The surface that the nanobody covered on its target, a serine hydrolase family protein from Geomicrobium, consisted mostly of loops, with a few helical residues alongside. It mixed tryptophans and other nonpolar side chains with aspartates, arginines and backbone groups available for hydrogen bonding.

Target sequence: MTKQVLFIHSAGPQNAHEGSDALKGSLVQQLGNDYEWMAPPMPFPEDPKYAQWKAVLDESFASMHDGVVLIGHSLGGSVLLKYLSEEKCHVSISALCLIASPFWGVADWRREDFVLCEDFGTRLPTIPHMYFYQSKDDDQVPDTHMVYYAEKIRSLNPRLLSGKDHLFQDGLPELVTDLKQLQ

Starting nanobody (VHH) sequence: QVQLVESGGGSVQAGGSLRLSCAASGQTSSTGGMGWFRQAPGKEREGVAALRTRFGATYYADSVKGRFTVSLDNAKNTVYLQMNSLKPEDTALYYCAAARRSGESLFDPDEYDYWGQGTQVTVSA

Folding the sequences together gives this model.
Amino acid sequence: MTKQVLFIHSAGPQNAHEGSDALKGSLVQQLGNDYEWMAPPMPFPEDPKYAQWKAVLDESFASMHDGVVLIGHSLGGSVLLKYLSEEKCHVSISALCLIASPFWGVADWRREDFVLCEDFGTRLPTIPHMYFYQSKDDDQVPDTHMVYYAEKIRSLNPRLLSGKDHLFQDGLPELVTDLKQLQ
Amino acid sequence: QVQLVESGGGSVQAGGSLRLSCAASGQTSSTGGMGWFRQAPGKEREGVAALRTRFGATYYADSVKGRFTVSLDNAKNTVYLQMNSLKPEDTALYYCAAARRSGESLFDPDEYDYWGQGTQVTVSA
């Protein structure tokens, strides 16, 4: 059976080997033909606005079926969580994979349109498998942000890695293993 | 291993505008944040405007919100500070700064690893 994947990329340019490009390509290749991918280009990635990214998510979810897998890299993961905590999702989500996503609203990590409400964790739909992948050497998002998410989402499975930087350009085999084990 | 050179300072009458530039060279791809600080004589260095380089997120001191805009041109490795509606209290030596890592605070000078020499802005009444 083919599972749907919705992949939401990082902020910044998404040209060859920029942003999420290499990571997405590796995941598509390693997960193979059992997954049907949707990876929409998000608007104005160098100056992202939540409202514009939300509009693309509204369209994307309208074409999804129950059992969708959500993968968000960096800002893409932050936007997915905000969306799921604030909007009614009409499809079931089988897994949510967050990759190096900033926790907006802590310390000076504030961008008013990305900030999560205090109780966002209790507003999320039921998702049976939730993962957060963070590399210790990430110089863009401190690994403390994974701790902040784990404090708010009890079912989160944190995966602390090393040597992946922020962009995961050599891939993320741990995610591939986690998803394939669900079958 | 990042070098920062500011330019664009000068003298202007109140209500005028100036655009500061900060050209970055060296290993600029490894910076997580960039910011503008200023220091008036006898005062402490204070944060003015900053951005997290990978997220399009910009931040401003309350005293400059709505008047100043910070931006980044990745192709030129240059950070700009557009200063509009200038006031005499904006008179200061303006410094560009870069952080190797994205820290928890954008207006703490101790979070920044690289500093320019500064460019003077003088606003006359």
């Amino acid at each position: 059976m083919t599972k749907q994947v919705l992949f939401i990329h990082s902020a910044g340019p998404q040209n060859a080997h920029e942003g999420s490009d290499a990571l997405k390509g590796s995941l598509v290749q390693q997960l193979g033909n059992d997954y049907e991918w949707m990876a929409p280009p998000m608007p104005f990635p160098e100056d992202p606005k939540y409202a514009q990214w939300k509009a693309v998510l509204d369209e994307s979810f309208a074409s999804m079926h129950d059992g969708v897998v959500l993968i968000g890299h960096s800002l893409g993961g932050s936007v997915l969580l905000k969306y799921l905590s604030e909007e009614k999702c009409h499809v079931s989500i089988s897994a949510l994979c967050l990759i190096a996503s900033p926790f907006w609203g802590v310390a000076d990590w504030r961008r008013e349109d990305f900030v999560l409400c205090e109780d966002f964790g209790t507003r999320l739909p039921t998702i049976p498998h939730m993962y957060f992948y963070q590399s210790k050497d990430d110089d863009q998002v401190p690994d403390t942000h994974m701790v902040y998410y784990a404090e708010k989402i009890r079912s989160l499975n944190p995966r602390l890695l090393s040597g992946k930087d922020h962009l995961f350009q050599d891939g993320l085999p741990e995610l591939v293993t986690d998803l394939k084990q669900l079958q | 291993q990042v070098q920062l050179v500011e330019s664009g300072g000068g003298s202007v009458q109140a209500g005028g505008s100036l655009r500061l530039s900060c050209a970055a060279s060296g290993q600029t791809s490894s910076t997580g944040g960039m910011g503008w600080f200023r220091q008036a004589p006898g005062k402490e260095r204070e944060g003015v405007a900053a951005l997290r380089t990978r997220f399009g997120a910009t931040y401003y001191a309350d005293s400059v919100k709505g008047r100043f805009t910070v931006s980044l041109d990745n192709a030129k490795n240059t950070v700009y500070l557009q200063m509009n509606s200038l006031k005499p209290e904006d008179t200061a030596l303006y410094y560009c700064a870069a952080a190797r890592r994205s820290g928890e605070s954008l207006f703490d000078p101790d979070e920044y690893d690289y500093w320019g020499q500064g460019t003077q802005v003088t606003v006359s009444a």

Residues are numbered sequentially along each chain, without an antibody numbering scheme. In the starting design, the binder's CDR2 and CDR3 loops lay mainly against two target segments, Pro102 to Arg111 and Asp138 to Thr144. All structures and binding effects were predicted by computation, and none was measured experimentally.

## Mutant 1: R101H

The binder's Arg101, in CDR3, hydrogen-bonded to the backbone of target Asp138 and rested against Asp139. Changing it to histidine was predicted to weaken binding, so the starting design remained the running best. No reliable complex emerged. Histidine, shorter and mostly uncharged, may have suited this acidic patch less well.

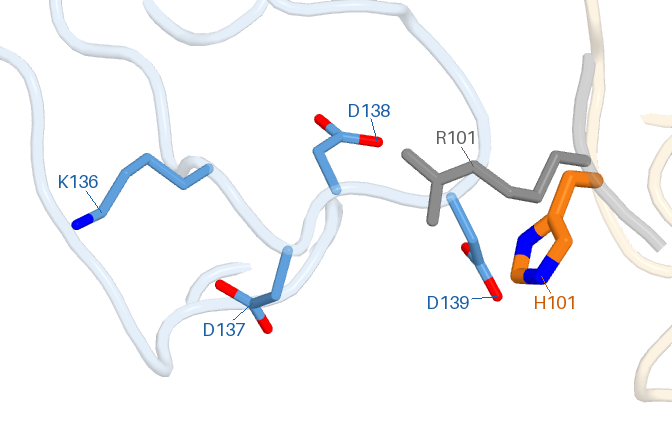
R101H beside target Asp138 and Asp139, with the old side chain in gray, the new one in orange and target residues in blue. Each close-up shows one of several predicted models, with close polar atoms joined by dashes; the discussion ignores those that don't recur across predictions.

## Mutant 2: T53G

T53G removed a CDR2 side chain that only grazed target Gln140. The mutant was expected to be a weaker binder and was dropped. Its placement was uncertain, and so faint a contact hardly explained the loss; glycine may have made the loop too flexible.

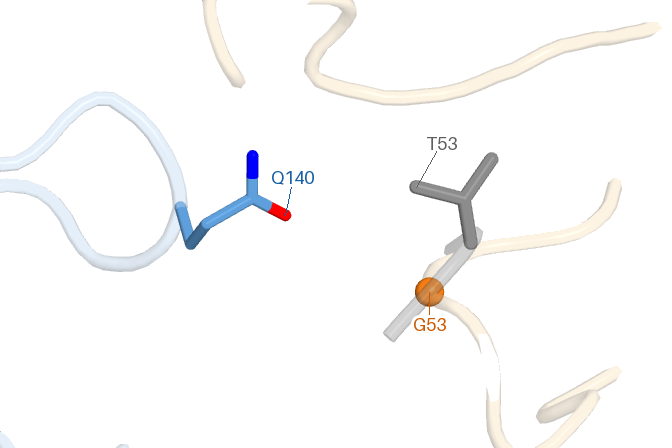
T53G overlaid on the earlier pose, near target Gln140.

## Mutant 3: G32T, R52E and E104D

Three binder residues changed together. Gly32 had brushed target Asp139 and Gln140, Arg52 had hydrogen-bonded to the target's Asp108 backbone and lain against Trp109, and Glu104 had bonded to that same backbone and to target Thr144. The combination was predicted to weaken binding and was discarded. It gave no dependable pose. Reversing the charge at position 52 near an aspartate was a plausible cause, although no mutation was isolated.

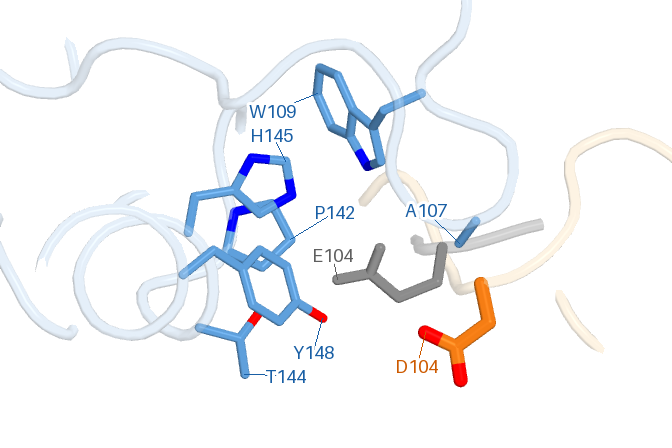
E104D overlaid on the earlier pose, among target Trp109, Thr144, His145 and Tyr148.

## Mutant 4: R52L

Here Arg52 alone, the partner of target Asp108 and Trp109, became leucine. A weaker binder was expected, and the starting design stood. The mutant could not be placed with confidence. Leucine cannot donate a side-chain hydrogen bond or offer a positive charge to a tryptophan ring, which suggested that nonpolar bulk was insufficient here.

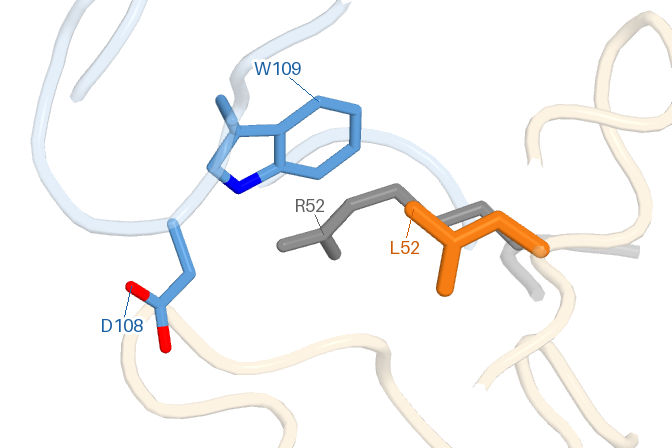
R52L overlaid on the earlier pose, beside target Asp108 and Trp109.

## Mutant 5: R101K

Lysine replaced the binder's Arg101, which touched target Asp139 and bonded to the Asp138 backbone. The mutation was predicted to strengthen binding, and this mutant became the running best. Lys101 still lay against Asp139 but lacked the hydrogen bond. Together with the histidine result, this suggested that a flexible, positively charged side chain mattered more than that bond.

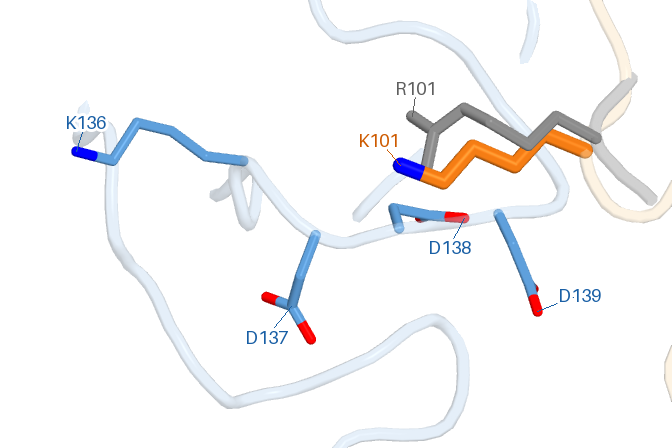
R101K beside target residues Lys136 to Asp139.

## Mutant 6: R52Y and R100E

Tyrosine replaced Arg52, which engaged target Asp108 and Trp109, while glutamate replaced Arg100, which lightly touched target Asp139. This mutant was expected to be a much weaker binder and was set aside. No trustworthy interface was obtained. Loss of the Arg52 hydrogen bond, repulsion between Glu100 and Asp139, or both could have been responsible.

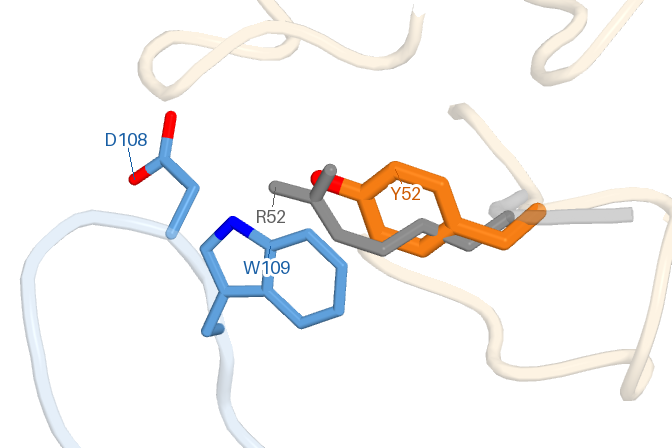
R52Y overlaid on the earlier pose, beside target Asp108 and Trp109.

## Mutant 7: G32S

In CDR1, Gly32 made only glancing contact with target Gln140. Serine there was predicted to strengthen binding and was carried forward. Ser32 itself merely brushed target Asp139 and Gln140. However, binder Arg100 gained a salt bridge to Asp139, and binder Ser102 gained a hydrogen bond to that residue's backbone and a contact with target Pro142. The benefit may therefore have come indirectly, through the positioning of CDR3.

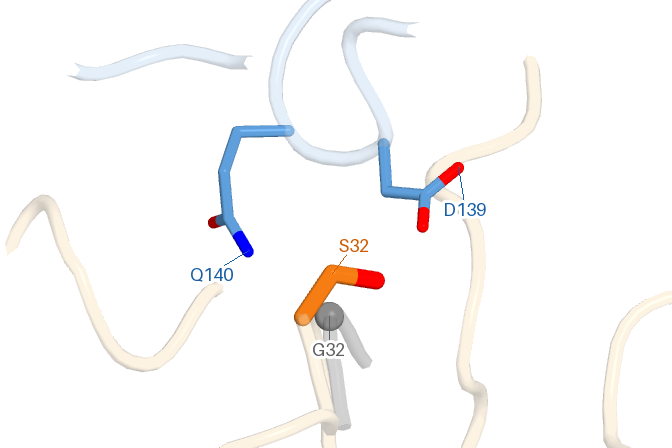
G32S near target Asp139 and Gln140.

## Mutant 8: S105L

The binder's Ser105 formed a hydrogen bond with target Asp108. Exchanging it for leucine was predicted to weaken binding greatly, and serine was retained. The binding geometry was unresolved, but leucine probably crowded the aspartate while depriving it of a polar partner.

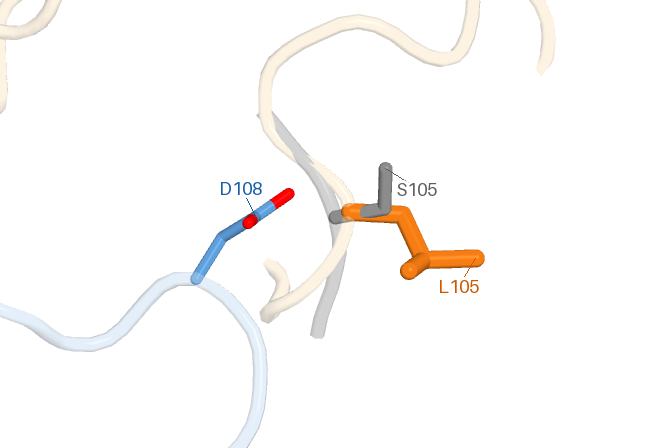
S105L overlaid on the earlier pose, next to target Asp108.

## Mutant 9: E104L

The binder's Glu104 touched target Ala107, paired backbone to backbone with Asp108 and hydrogen-bonded to Thr144. With leucine in its place, the design was expected to be a far weaker binder and was not kept. No convincing pose was found. The site apparently called for a hydrogen-bonding side chain, which leucine lacks.

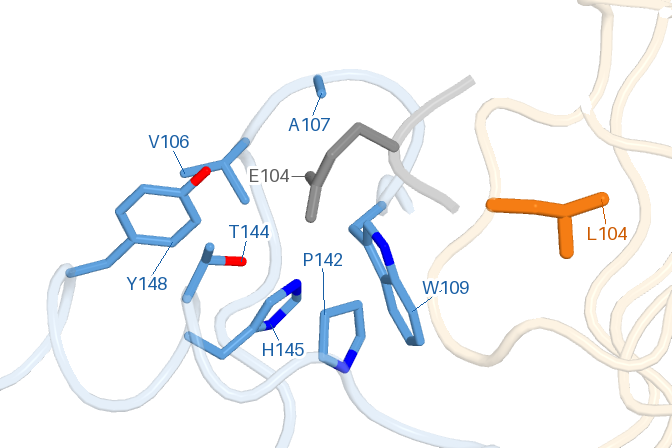
E104L overlaid on the earlier pose, among target Ala107, Thr144, His145 and Tyr148.

## Mutant 10: S102Y

The binder's Ser102 bonded to the backbones of target Asp139 and Gln140 and nestled against Gln140 and Pro142. Tyrosine was predicted to weaken binding sharply, leaving the running best unchanged. Although the new contacts could not be established, the large ring was probably unable to fit where CDR3 approached the target so closely.

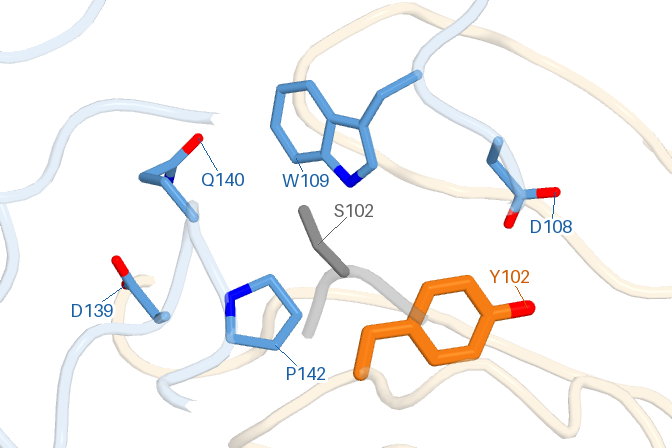
S102Y with target Trp109, Asp139, Gln140 and Pro142.

## Mutant 11: G103S and E104D

Two CDR3 neighbours changed: Gly103, which skimmed target Trp109, and Glu104, which contacted target Ala107, Asp108 and Thr144. The double mutant was expected to be a stronger binder and became the running best.

Ser103 still only skimmed Trp109. Asp104 kept the backbone pairing and exchanged the Thr144 bond for hydrogen bonds to target Trp109, His145 and Tyr148, while binder Ser102 lost a bond to target Asp139 and its contact with Pro142. The shorter acid seemed to fit this polar site well, though a contribution from Ser103 could not be excluded. The result also hinted that the other mutations had caused the loss in mutant 3.

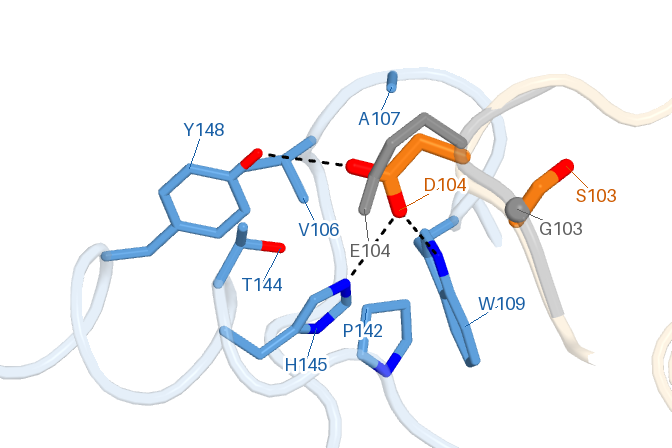
G103S and E104D with target Trp109, Thr144, His145 and Tyr148.

## Mutant 12: R54L

In CDR2, Arg54 hydrogen-bonded to target Gln140 and lay against both Gln140 and His166. R54L was predicted to strengthen binding and was adopted. Leu54 kept only the packing against Gln140. Elsewhere, binder Gly56 lost a backbone bond to target Arg111, and binder Asp104 lost its packing against target Trp109. The contacts did not explain the gain, although leucine may have been less costly to shield from water than arginine.

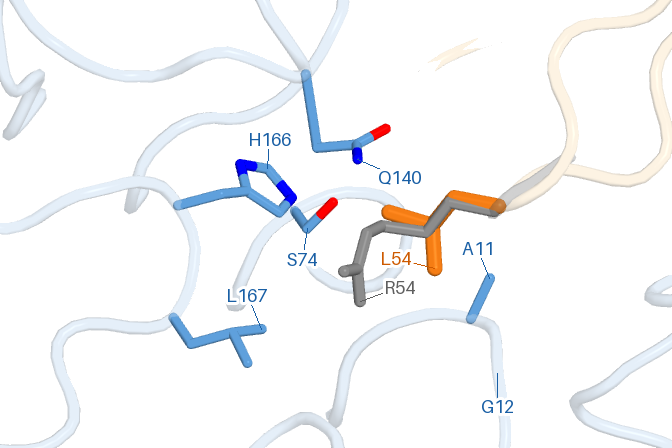
R54L near target Ser74, Gln140 and His166.

## Mutant 13: L54F, R100Q and S102I

Before these mutations, binder Leu54 rested on target Gln140, Arg100 had only a marginal contact with target Asp139, and Ser102 bonded to the backbones of both target residues. The triple mutant was expected to be a much weaker binder and was abandoned. It had no well-defined pose. Crowding at position 102 would have agreed with the S102Y result, but the larger Phe54 or the lost charge at position 100 could also have contributed.

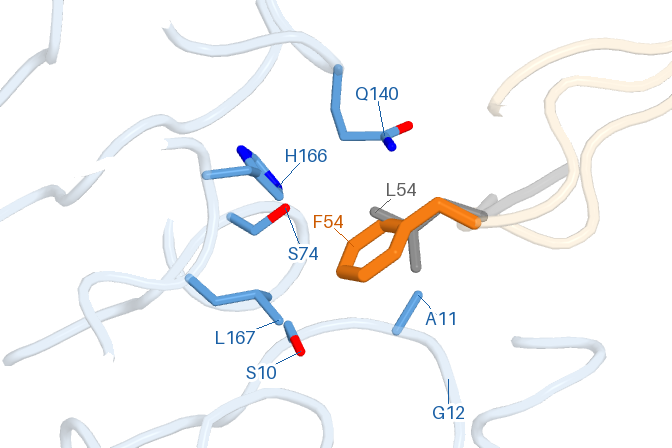
L54F near target Ala11, Ser74, Gln140 and His166.

## Mutant 14: P109L

The binder's Pro109, in CDR3, had no persistent contact with the target. Leucine was predicted to leave binding about the same, and the running best was retained. Leu109 likewise found no steady partner, and binder Tyr59 lost its contact with target Trp109 at no apparent cost.

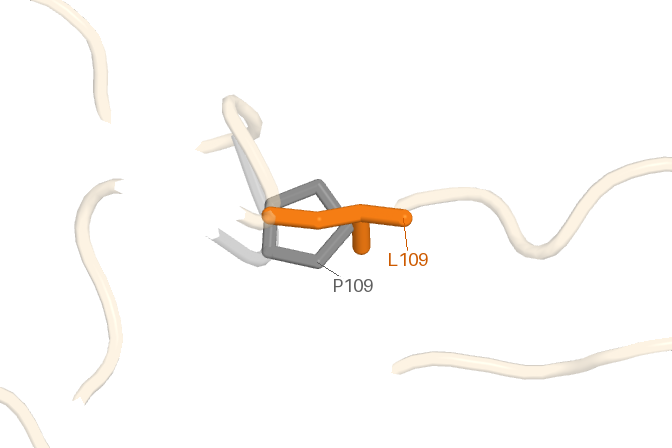
P109L, with no target residue close enough to be drawn.

## Mutant 15: T31I

In CDR1, Thr31 just reached target Gln140. The isoleucine mutant was expected to bind about as well as the running best and was not taken forward. Ile31 made the same faint contact, suggesting that the threonine hydroxyl had contributed little.

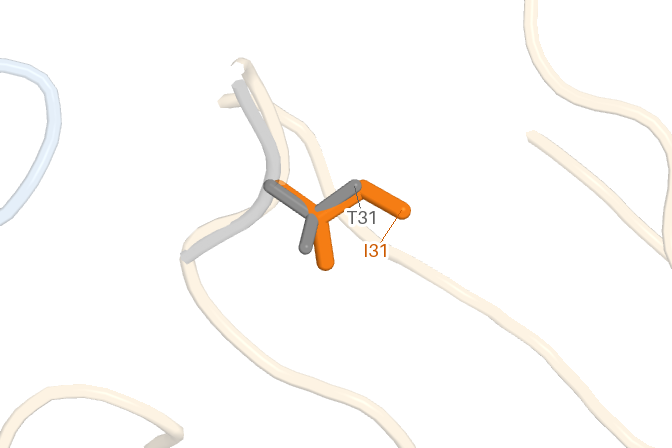
T31I, with no target residue near enough to be shown.

## Mutant 16: G56A, P109L and E111K

Of these binder positions, Gly56 grazed target Arg111, whereas Pro109 and Glu111 had no lasting target contact. Together the mutations were predicted to strengthen binding, and all were kept. Ala56 lightly touched target Glu46, Asp47, Pro48 and Arg111, while binder Leu109 and Lys111 remained without steady partners. Binder Tyr59 lost its contact with target Trp109 and its bond to the Arg110 backbone. Since P109L alone had been neutral, the added methyl group or the charge reversal may have helped, but their effects could not be separated.

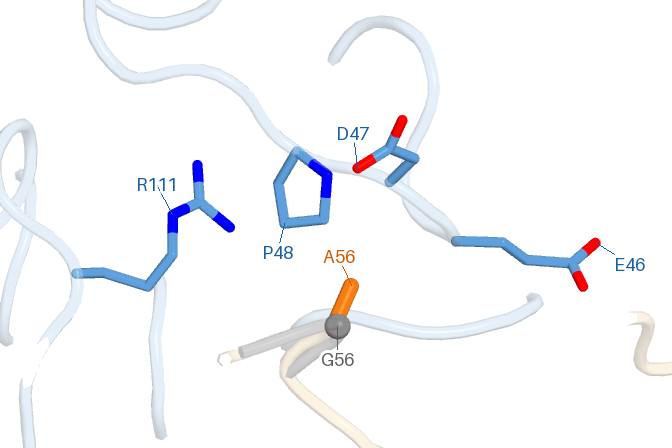
G56A with target Glu46, Asp47, Pro48 and Arg111.

## Mutant 17: R52K, K101R and S103D

The binder's Arg52 still engaged target Asp108 and Trp109, while Lys101 brushed target Asp139 and Ser103 brushed target Trp109 and Pro142. Changing all three was predicted to weaken binding severely, and the mutant was rejected. No reliable complex was obtained. K101R undid an earlier gain, Lys52 lacked arginine's flat guanidinium group, and Asp103 added negative charge near target aspartates; any of these might have mattered.

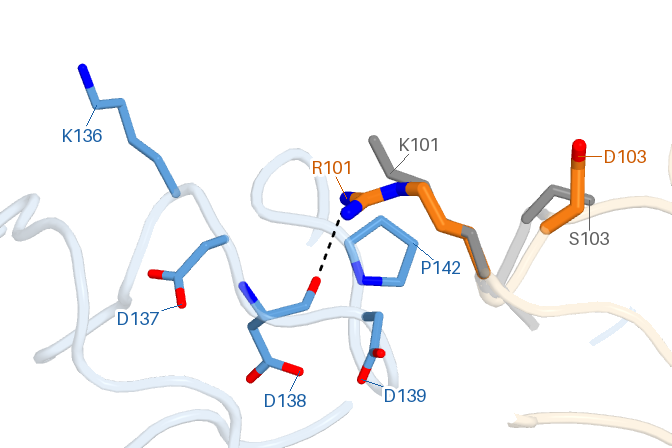
K101R and S103D near target Asp138, Asp139 and Pro142.

## The resulting design

Mutant 16 was the best design overall, carrying G32S, R54L, G56A, R101K, G103S, E104D, P109L and E111K. It was expected to be a far stronger binder than the starting nanobody, and its interface was modelled with confidence.

Final sequence: QVQLVESGGGSVQAGGSLRLSCAASGQTSSTSGMGWFRQAPGKEREGVAALRTLFAATYYADSVKGRFTVSLDNAKNTVYLQMNSLKPEDTALYYCAAARKSSDSLFDLDKYDYWGQGTQVTVSA

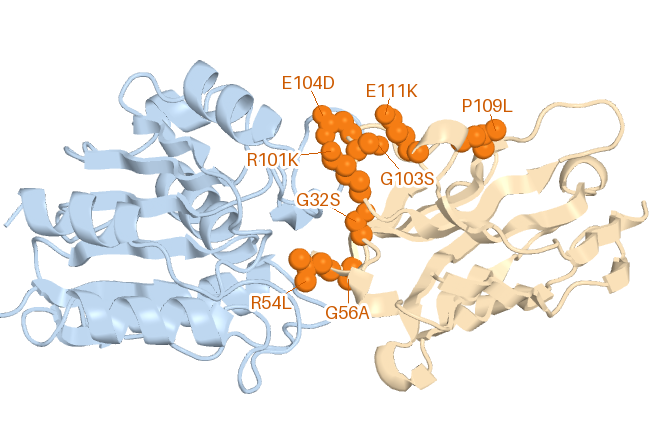
The whole final complex, with the target in pale blue, the binder in pale orange and side chains that differ from the start as orange spheres.

In CDR2, the predictions favored arginine at position 52, against target Asp108 and Trp109, and leucine over arginine at 54. Binder Phe55 occupied a nonpolar patch formed by target Leu75, Pro102, Trp104, Trp109 and Val141. Binder Ala57, Tyr59 and framework Asn74 added further contacts, although, like Phe55, they were never varied.

In CDR3, the predictions favored positive residues near target Asp139, namely the salt-bridging Arg100 and lysine at 101, followed by small polar residues: serine at 102 and 105, and aspartate at 104 in combination with Ser103. Serine at 32 appeared to support this loop, and Ala56 was favored together with Leu109 and Lys111. The changes to avoid, by the same predictions, were replacement of Arg52, glycine at 53, histidine at 101, and bulky or nonpolar side chains at 102, 104 and 105.